Mutational analysis of a nanobody designed against a DUF2283 protein

The target was a DUF2283 domain-containing protein from Candidatus Woesearchaeota. Its binding site lay across several strands and an adjoining loop, a surface of mixed aromatic, aliphatic, polar and charged side chains.

Target sequence: MAKTLKGKGEIMYDFKYDILTIRMKDRNYSRSLKFRNFVADIDDKDYITGVRIFDASKVFDADKYILKKIYHADFSASVDDKHIVVELKFVSRYRNKILPLISDSKNFISNFSADVKSHMKLINSTTECKIEA

Starting nanobody sequence: QVQLQESGGGLVQPGGSLRLSCAASGDTSRIWLMGWYRQAPGHQRELVAVKVSEDKADYTESVKGRFTISRDNARKMVYLQMNSLKPEDTAVYYCNAQKLPSRFTIGRLISYWGQGTQVTVSS

The predicted pose of the binder on its target:
């Protein structure tokens, strides 16, 4: 039985260190799981409620100013018996032109065995987080 | 895989109103953004309005306060209510839909376009 957590969050881009951070509001952080290019932050109810993406401009193949100008984003994280899937999608205003829309999405997928899932203490779940600017 | 069909264009006097409609058909699952662009003769296609979420829309500056975008996700429809029309609004208006890749694949956001509907504002 998959559980669904829905909520609102925030997105922050550290221009200097090229780190994109997404975090659901009003959750109690518990622990993190490190993957190749991102970290999943997990709350005290075992939901994925945040993501930190290192080298974000390279990950999205995007100008850092695009990431700095994100004004809308959605984050989804799903855990099943074999997969973590994180979907991040965003909308950004590009270069001071009147309303040049730049949009992109990226899926992050990690596969694991049942033993690894148990050691990570992950539950089957879906988190849906809307980022309001 | 997605087909977009616009309707509602036409000839209208300055100060008049039109409502554009766009229906999406085909494989419409995972359509994320829907919006309207326009192209006047001698100009590049420009964004007019986009529905970015249920509660948020964005507009090019020249249409703010006059145009309203709305979206019916169940029917896969997007609308553009155009009020207080001006001659500079004359253009072909195109519906756009942006579709997310499948959840378990590495892919990119794909845009689909309609054929366009002419809006002419002239006395």
């Amino acid at each position: 039985m998959a559980k669904t957590l829905k909520g609102k969050g925030e997105i922050m881009y550290d221009f200097k260190y090229d780190i994109l951070t997404i975090r659901m509001k009003d959750r109690n952080y518990s622990r993190s799981l490190k993957f190749r290019n991102f970290v999943a932050d997990i709350d005290d109810k075992d939901y994925i409620t945040g993501v930190r993406i290192f080298d974000a401009s390279k990950v999205f193949d995007a100008d850092k100013y695009i990431l700095k100008k994100i004004y809308h984003a959605d984050f989804s994280a799903s855990v099943d018996d074999k997969h973590i899937v994180v979907e991040l999608k965003f909308v950004s205003r590009y270069r001071n032109k009147i309303l040049p829309l730049i949009s992109d999405s990226k899926n992050f997928i990690s596969n694991f065995s049942a033993d690894v899932k148990s050691h990570m203490k992950l539950i089957n779940s879906t988190t849906e987080c809307k980022i309001e600017a | 895989q997605v087909q977009l069909q616009e309707s509602g264009g036409g000839l209208v006097q300055p100060g008049g109103s039109l409502r554009l409609s766009c229906a999406a058909s085909g494989d419409t699952s995972r359509i994320w953004l829907m919006g309207w662009y326009r192209q006047a003769p001698g100009h590049q296609r420009e964004l007019v309005a986009v529905k970015v979420s249920e509660d948020k829309a964005d507009y090019t500056e020249s249409v703010k306060g006059r145009f309203t975008i709305s979206r019916d996700n169940a029917r896969k429809m997007v609308y553009l209510q155009m009020n207080s029309l001006k001659p500079e609004d004359t253009a072909v208006y195109y519906c756009n839909a942006q579709k997310l890749p499948s959840r378990f694949t590495i892919g990119r956001l794909i845009s689909y376009w309609g054929q366009g509907t002419q809006v002419t504002v002239s006395s």

All structures and outcomes were computed predictions, and none was measured experimentally. Residues were numbered sequentially along each chain, without an antibody numbering scheme. Each trial mutated the incumbent, the best design up to that point, and was judged against it.

1. The mutation was Y to P at position 59, a CDR2 residue with no consistent target contact. Given this change, the binder was predicted to bind less well, and it was not kept. Proline made no consistent contact either, so the interface did not explain the loss; its ring may have strained the backbone.

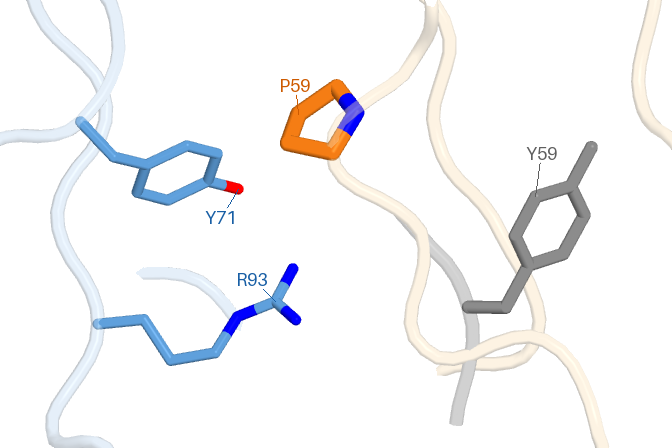
Y to P at position 59 near target Y71 and R93, with the old binder overlaid on the new pose (old side chain gray, new orange, target blue). Each close-up shows one of several predicted models, with close polar atoms joined by dashes; the text counts only contacts that most of the models share.

2. In CDR3, S to V at position 102 was paired with R to D at position 103. Both original residues made backbone hydrogen bonds to target N107, and the arginine also bonded to target S78. Predicted affinity was far lower than the incumbent's. No reliable complex emerged, although an aspartate near target E87 could plausibly have been repelled.

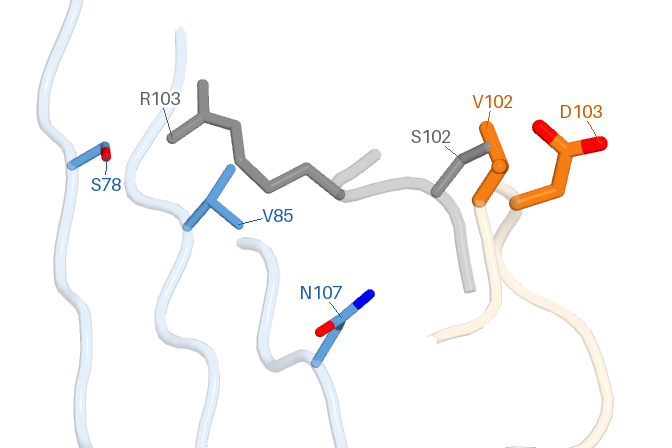
S to V at position 102 and R to D at position 103, overlaid on the earlier pose, with target S78, V85 and N107.

3. The mutation was W to Y at position 32 in CDR1, where tryptophan rested against target K89, F90, V91 and S103. Modelled recognition of the target was poorer. Tyrosine kept only K89 of these and hydrogen-bonded to target D74, while binder R103 gained a salt bridge with target E87. The polar gains apparently did not repay the lost packing.

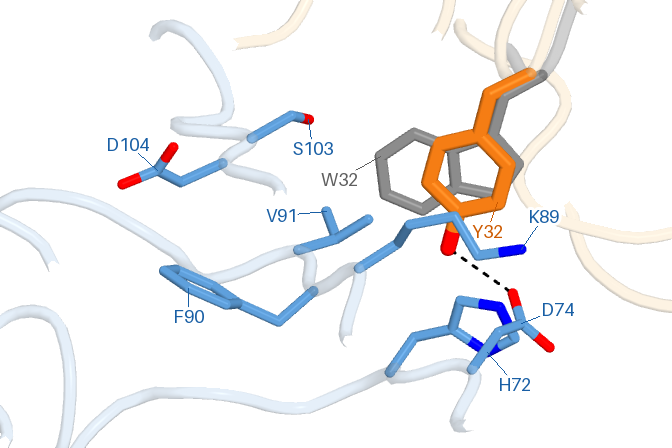
W to Y at position 32, with target D74, K89, F90 and V91.

4. In CDR2, S to T at position 53 accompanied K to R at position 56. The serine had grazed target H72, and the lysine lay against target Y71. Afterwards, the binder was expected to hold on about as tightly as the incumbent, which was retained. Threonine brushed target H72 and E132. Arginine kept the Y71 contact and paired with E132, but approached the positive target R93, whose salt bridge with binder D58 disappeared. Gains and losses may have cancelled.

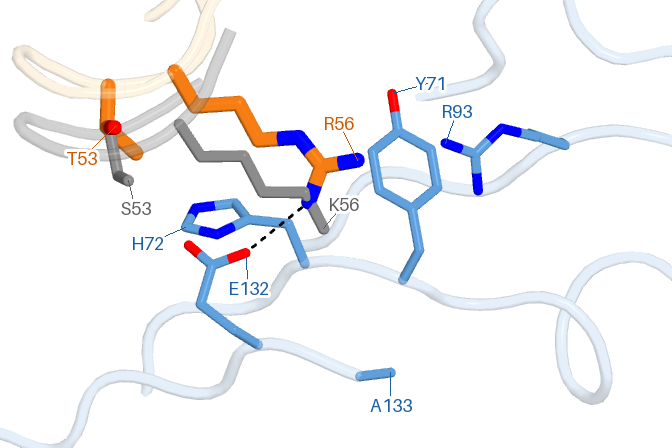
S to T at position 53 and K to R at position 56, with target Y71, H72, R93 and E132.

5. This trial combined W to L at position 32 with D to Y at position 58. The tryptophan had covered target K89 to V91, while the aspartate hydrogen-bonded to target Y71 and paired with R93. Predicted binding was severely impaired. The binder could not be placed with confidence, leaving the cause unresolved.

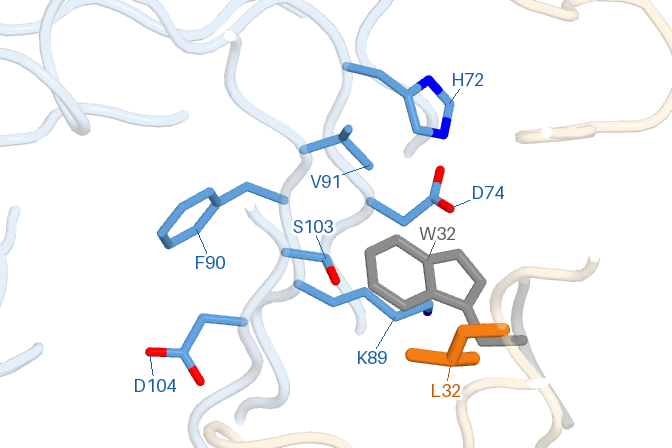
W to L at position 32, overlaid on the earlier pose, with target K89, F90 and V91.

6. R to Y at position 103 was made with G to Q at position 107. The arginine had bonded to target S78 and N107, and the glycine skimmed target S105. With these mutations, the binder was expected to bind far worse. Tyrosine met target V85 and S105, while glutamine found no lasting partner. The binder shifted, and its S102 and T105 lost their backbone bonds to target N107, suggesting that CDR3 had slipped out of alignment.

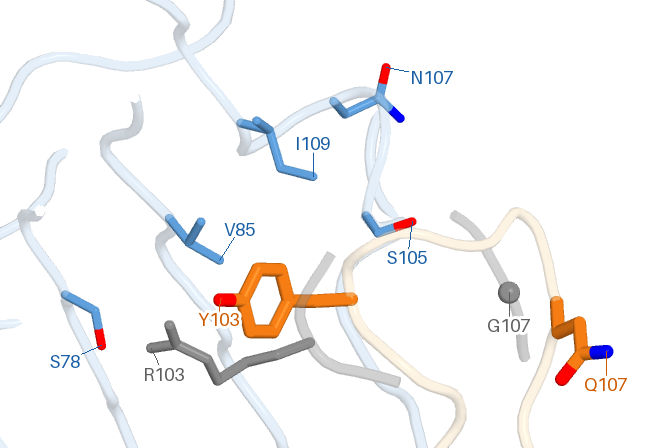
R to Y at position 103 and G to Q at position 107, with target S78, V85, S105 and N107.

7. R to G at position 103 and F to P at position 104 replaced residues that bonded to target S78 and N107 and lay against target H83 and V85, respectively. Computed affinity fell far below the incumbent's. Glycine kept its backbone bond to target N107, but binder S102 and T105 lost theirs, and proline moved to target I109. A flexible residue beside a constrained one probably reshaped the loop.

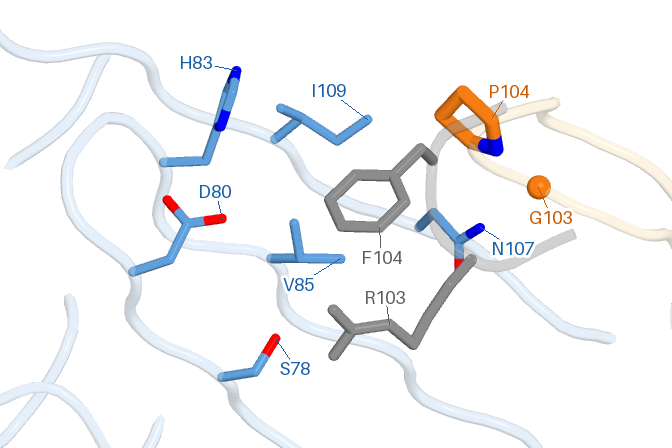
R to G at position 103 and F to P at position 104, with target H83, V85, N107 and I109.

8. D to Y at position 58 was coupled with Q to R at position 98. The aspartate had engaged target Y71 and R93, and the glutamine hydrogen-bonded to target S103. Predicted recognition was much poorer. Without a dependable model of the complex, the loss could not be traced to either mutation.

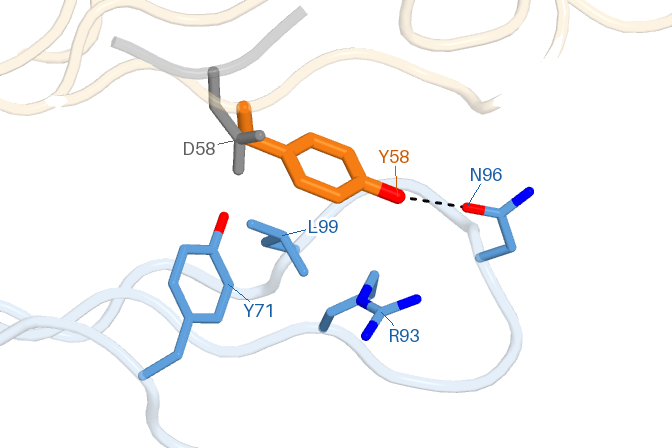
D to Y at position 58, with target Y71, R93, N96 and L99.

9. The mutations were F to P at position 104 and L to F at position 109. The phenylalanine had contacted target H83 and V85, and the leucine target S103 and D104. The variant was expected to hold on far more loosely than the incumbent. Its placement was uncertain, so contacts offered no explanation.

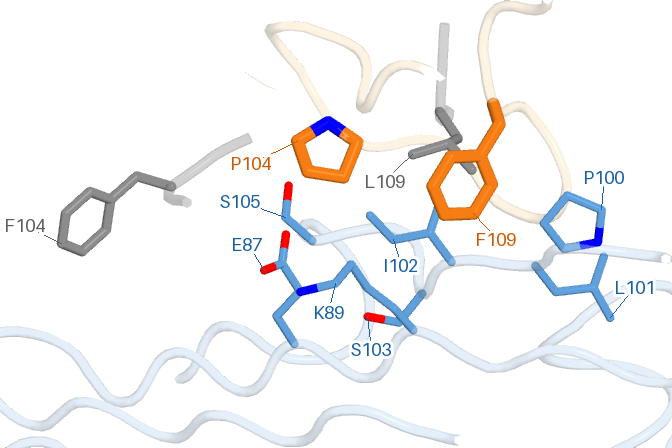
F to P at position 104 and L to F at position 109, with target E87, K89, L101 and S103.

10. W to F at position 32 joined F to L at position 104, altering the rings that covered target K89 to V91 and target H83 and V85. Modelled binding was greatly impaired. No trustworthy arrangement was found; both replacements were smaller and may have covered too little surface.

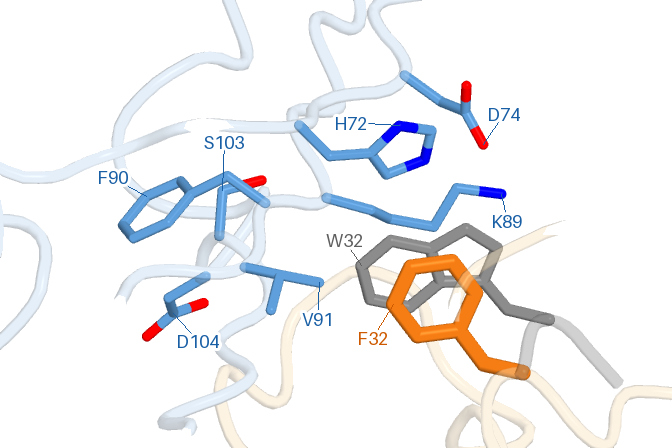
W to F at position 32, with target K89, F90, V91 and S103.

11. The same rings, lying over target V91 and V85 respectively, underwent W to Y at position 32 and F to P at position 104. Given both, the binder was predicted to bind much worse. Its contacts could not be established. The loss exceeded that from tyrosine alone in trial 3, suggesting an added cost from proline.

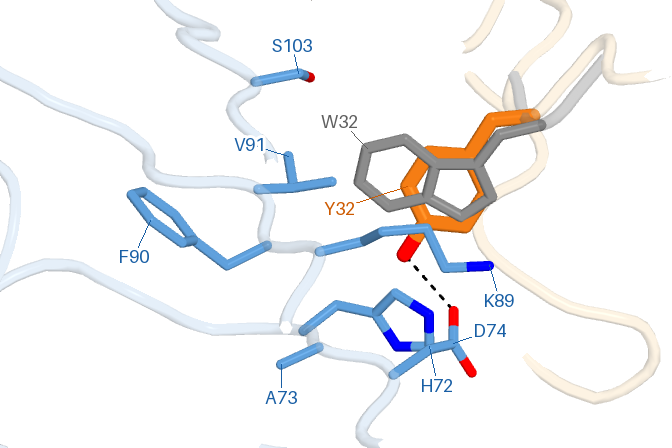
W to Y at position 32, with target H72, D74, K89 and V91.

12. D to L at position 58 was paired with L to W at position 100. The aspartate had bonded to target Y71 and R93, and the leucine leaned on target K89. Predicted affinity was far lower than the incumbent's. The geometry was unresolved, so crowding by the bulky tryptophan remained only a conjecture.

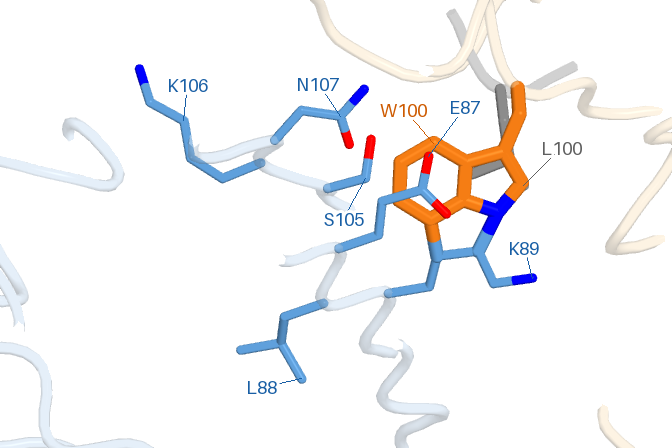
L to W at position 100, with target E87, K89 and N107.

13. The mutation was W to V at position 32, again replacing the ring against target K89, F90, V91 and S103. Computed recognition was far poorer. No convincing complex formed. The loss was larger than with tyrosine, consistent with a need for a broad aromatic surface here.

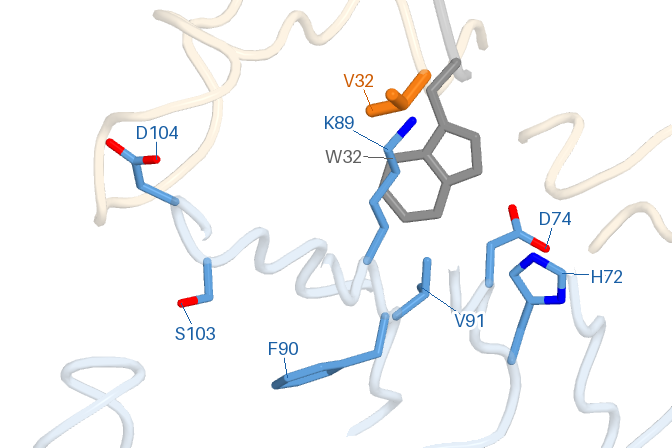
W to V at position 32, with target K89, F90, V91 and S103.

14. The mutation was V to I at position 52 in CDR2, where valine touched target H72 and made a backbone hydrogen bond to it. Afterwards, the binder was predicted to hold on more tightly, and it replaced the starting design as incumbent. Isoleucine contacted target Y71, H72 and V91, although the hydrogen bond was no longer seen, and binder R103 gained a salt bridge with target E87. The extra carbon probably filled space between the target side chains.

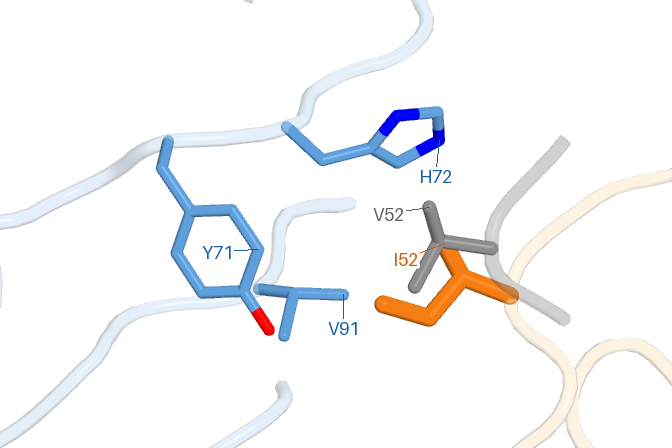
V to I at position 52, with target Y71, H72 and V91.

15. D to Y at position 58 was combined with R to L at position 108. In the new incumbent, the aspartate engaged target Y71 and R93, and the arginine formed a salt bridge with target D104. Predicted binding was badly impaired. Tyrosine lay against target R93 and I98, while leucine had no stable partner. The binder moved, losing hydrogen bonds to target S103 and N107, perhaps because the arginine had helped to position CDR3.

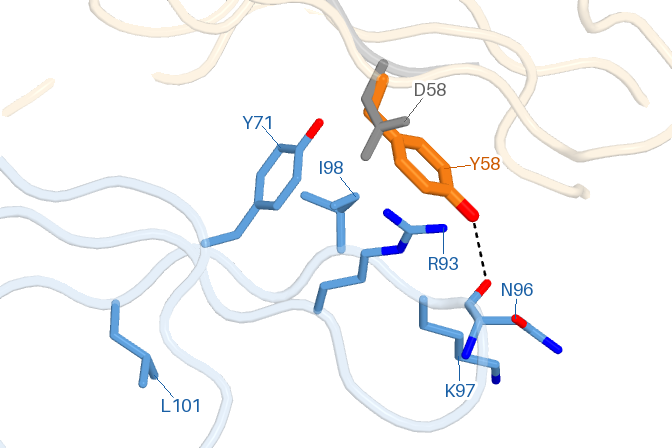
D to Y at position 58, with target Y71, R93 and I98.

16. The mutation was L to F at position 109, where leucine sat against target S103, D104 and S105. So changed, the binder was expected to bind far worse. Phenylalanine instead met target P100, L101 and I102, and binder V50 lost contact with target L101. The rigid ring probably did not fit the space that leucine had occupied.

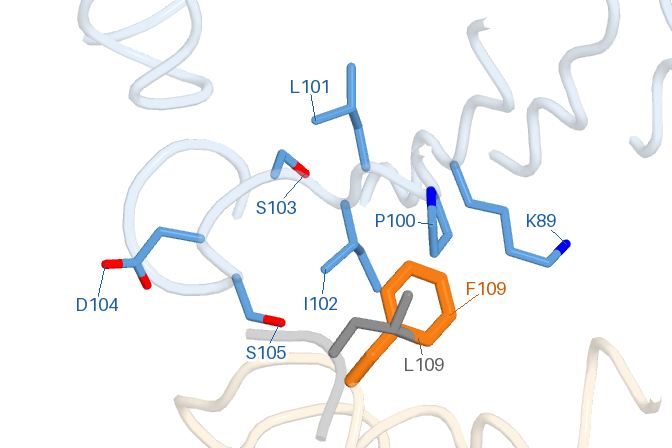
L to F at position 109, with target P100 through S105.

17. The mutation was R to Y at position 108, the salt-bridge partner of target D104. Modelled affinity was far below the incumbent's. Tyrosine only grazed target D61 and A62, and the binder shifted, losing links from its R30 to target E87 and its Q98 to target S103. Together with trial 15, this suggested that the arginine helped to orient the binder.

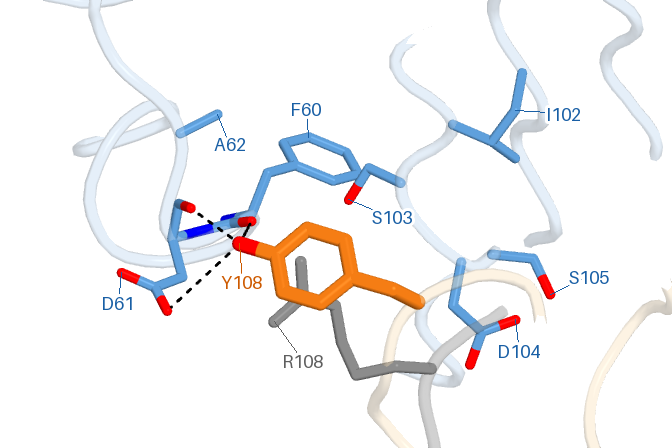
R to Y at position 108, with target D61, A62 and D104.

18. D to F at position 58 accompanied F to Y at position 104. The aspartate had bonded to target Y71 and R93, and the phenylalanine rested on target H83 and V85. Predicted recognition was better, and both mutations were kept. Binder F58 nestled among target Y71, R93, P100 and L101, while Y104 preserved its predecessor's contacts. Binder V50 lost target L101, but framework residues E46 and L47 reached target I98, the latter through a hydrogen bond between backbones. Wider packing may have outweighed the lost salt bridge, although neither mutation was tested alone. Earlier variants with tyrosine or leucine at position 58 all carried second mutations that could have caused their losses.

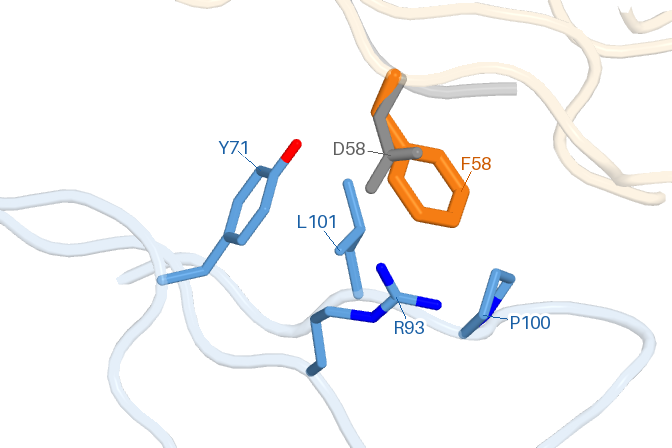
D to F at position 58, with target Y71, R93, P100 and L101.

The best design came from trial 18 and carried V to I at position 52, D to F at position 58 and F to Y at position 104. Its interface was modelled with confidence, and it was predicted to bind far better than the starting nanobody.

Final sequence: QVQLQESGGGLVQPGGSLRLSCAASGDTSRIWLMGWYRQAPGHQRELVAVKISEDKAFYTESVKGRFTISRDNARKMVYLQMNSLKPEDTAVYYCNAQKLPSRYTIGRLISYWGQGTQVTVSS

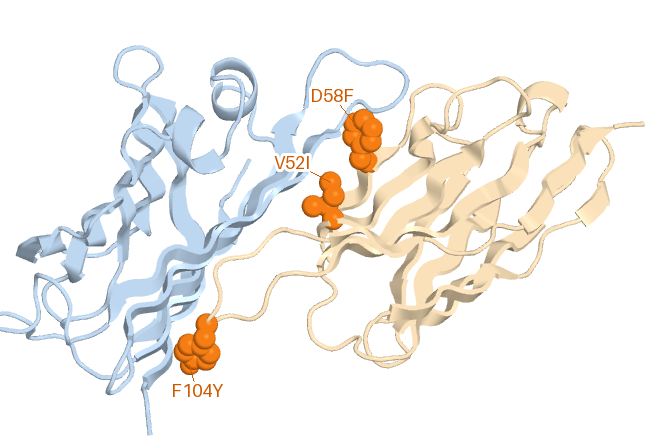
The whole final complex, with the target pale blue, the binder pale orange and the mutated side chains as orange spheres.

Overall, the predictions favored tryptophan at binder position 32 over target K89 to V91, isoleucine at 52 beside target Y71 and H72, and leucine at 109 against target S103 and D104. They also favored, as a pair, phenylalanine at 58 against target Y71, R93 and the adjoining loop, and tyrosine at 104 over target H83 and V85. Around this packing, the preferred interface had binder R30 and R103 paired with target E87, and binder S102 and T105 making backbone bonds to target N107. Arginine also appeared worth keeping at binder position 108, although its salt bridge was not evident in the final model. The changes to avoid in the binder were smaller side chains at 32, proline at 59, tyrosine at 108 and phenylalanine at 109. On the weaker evidence of paired mutations, the predictions also disfavored replacing R103 or placing proline at 104.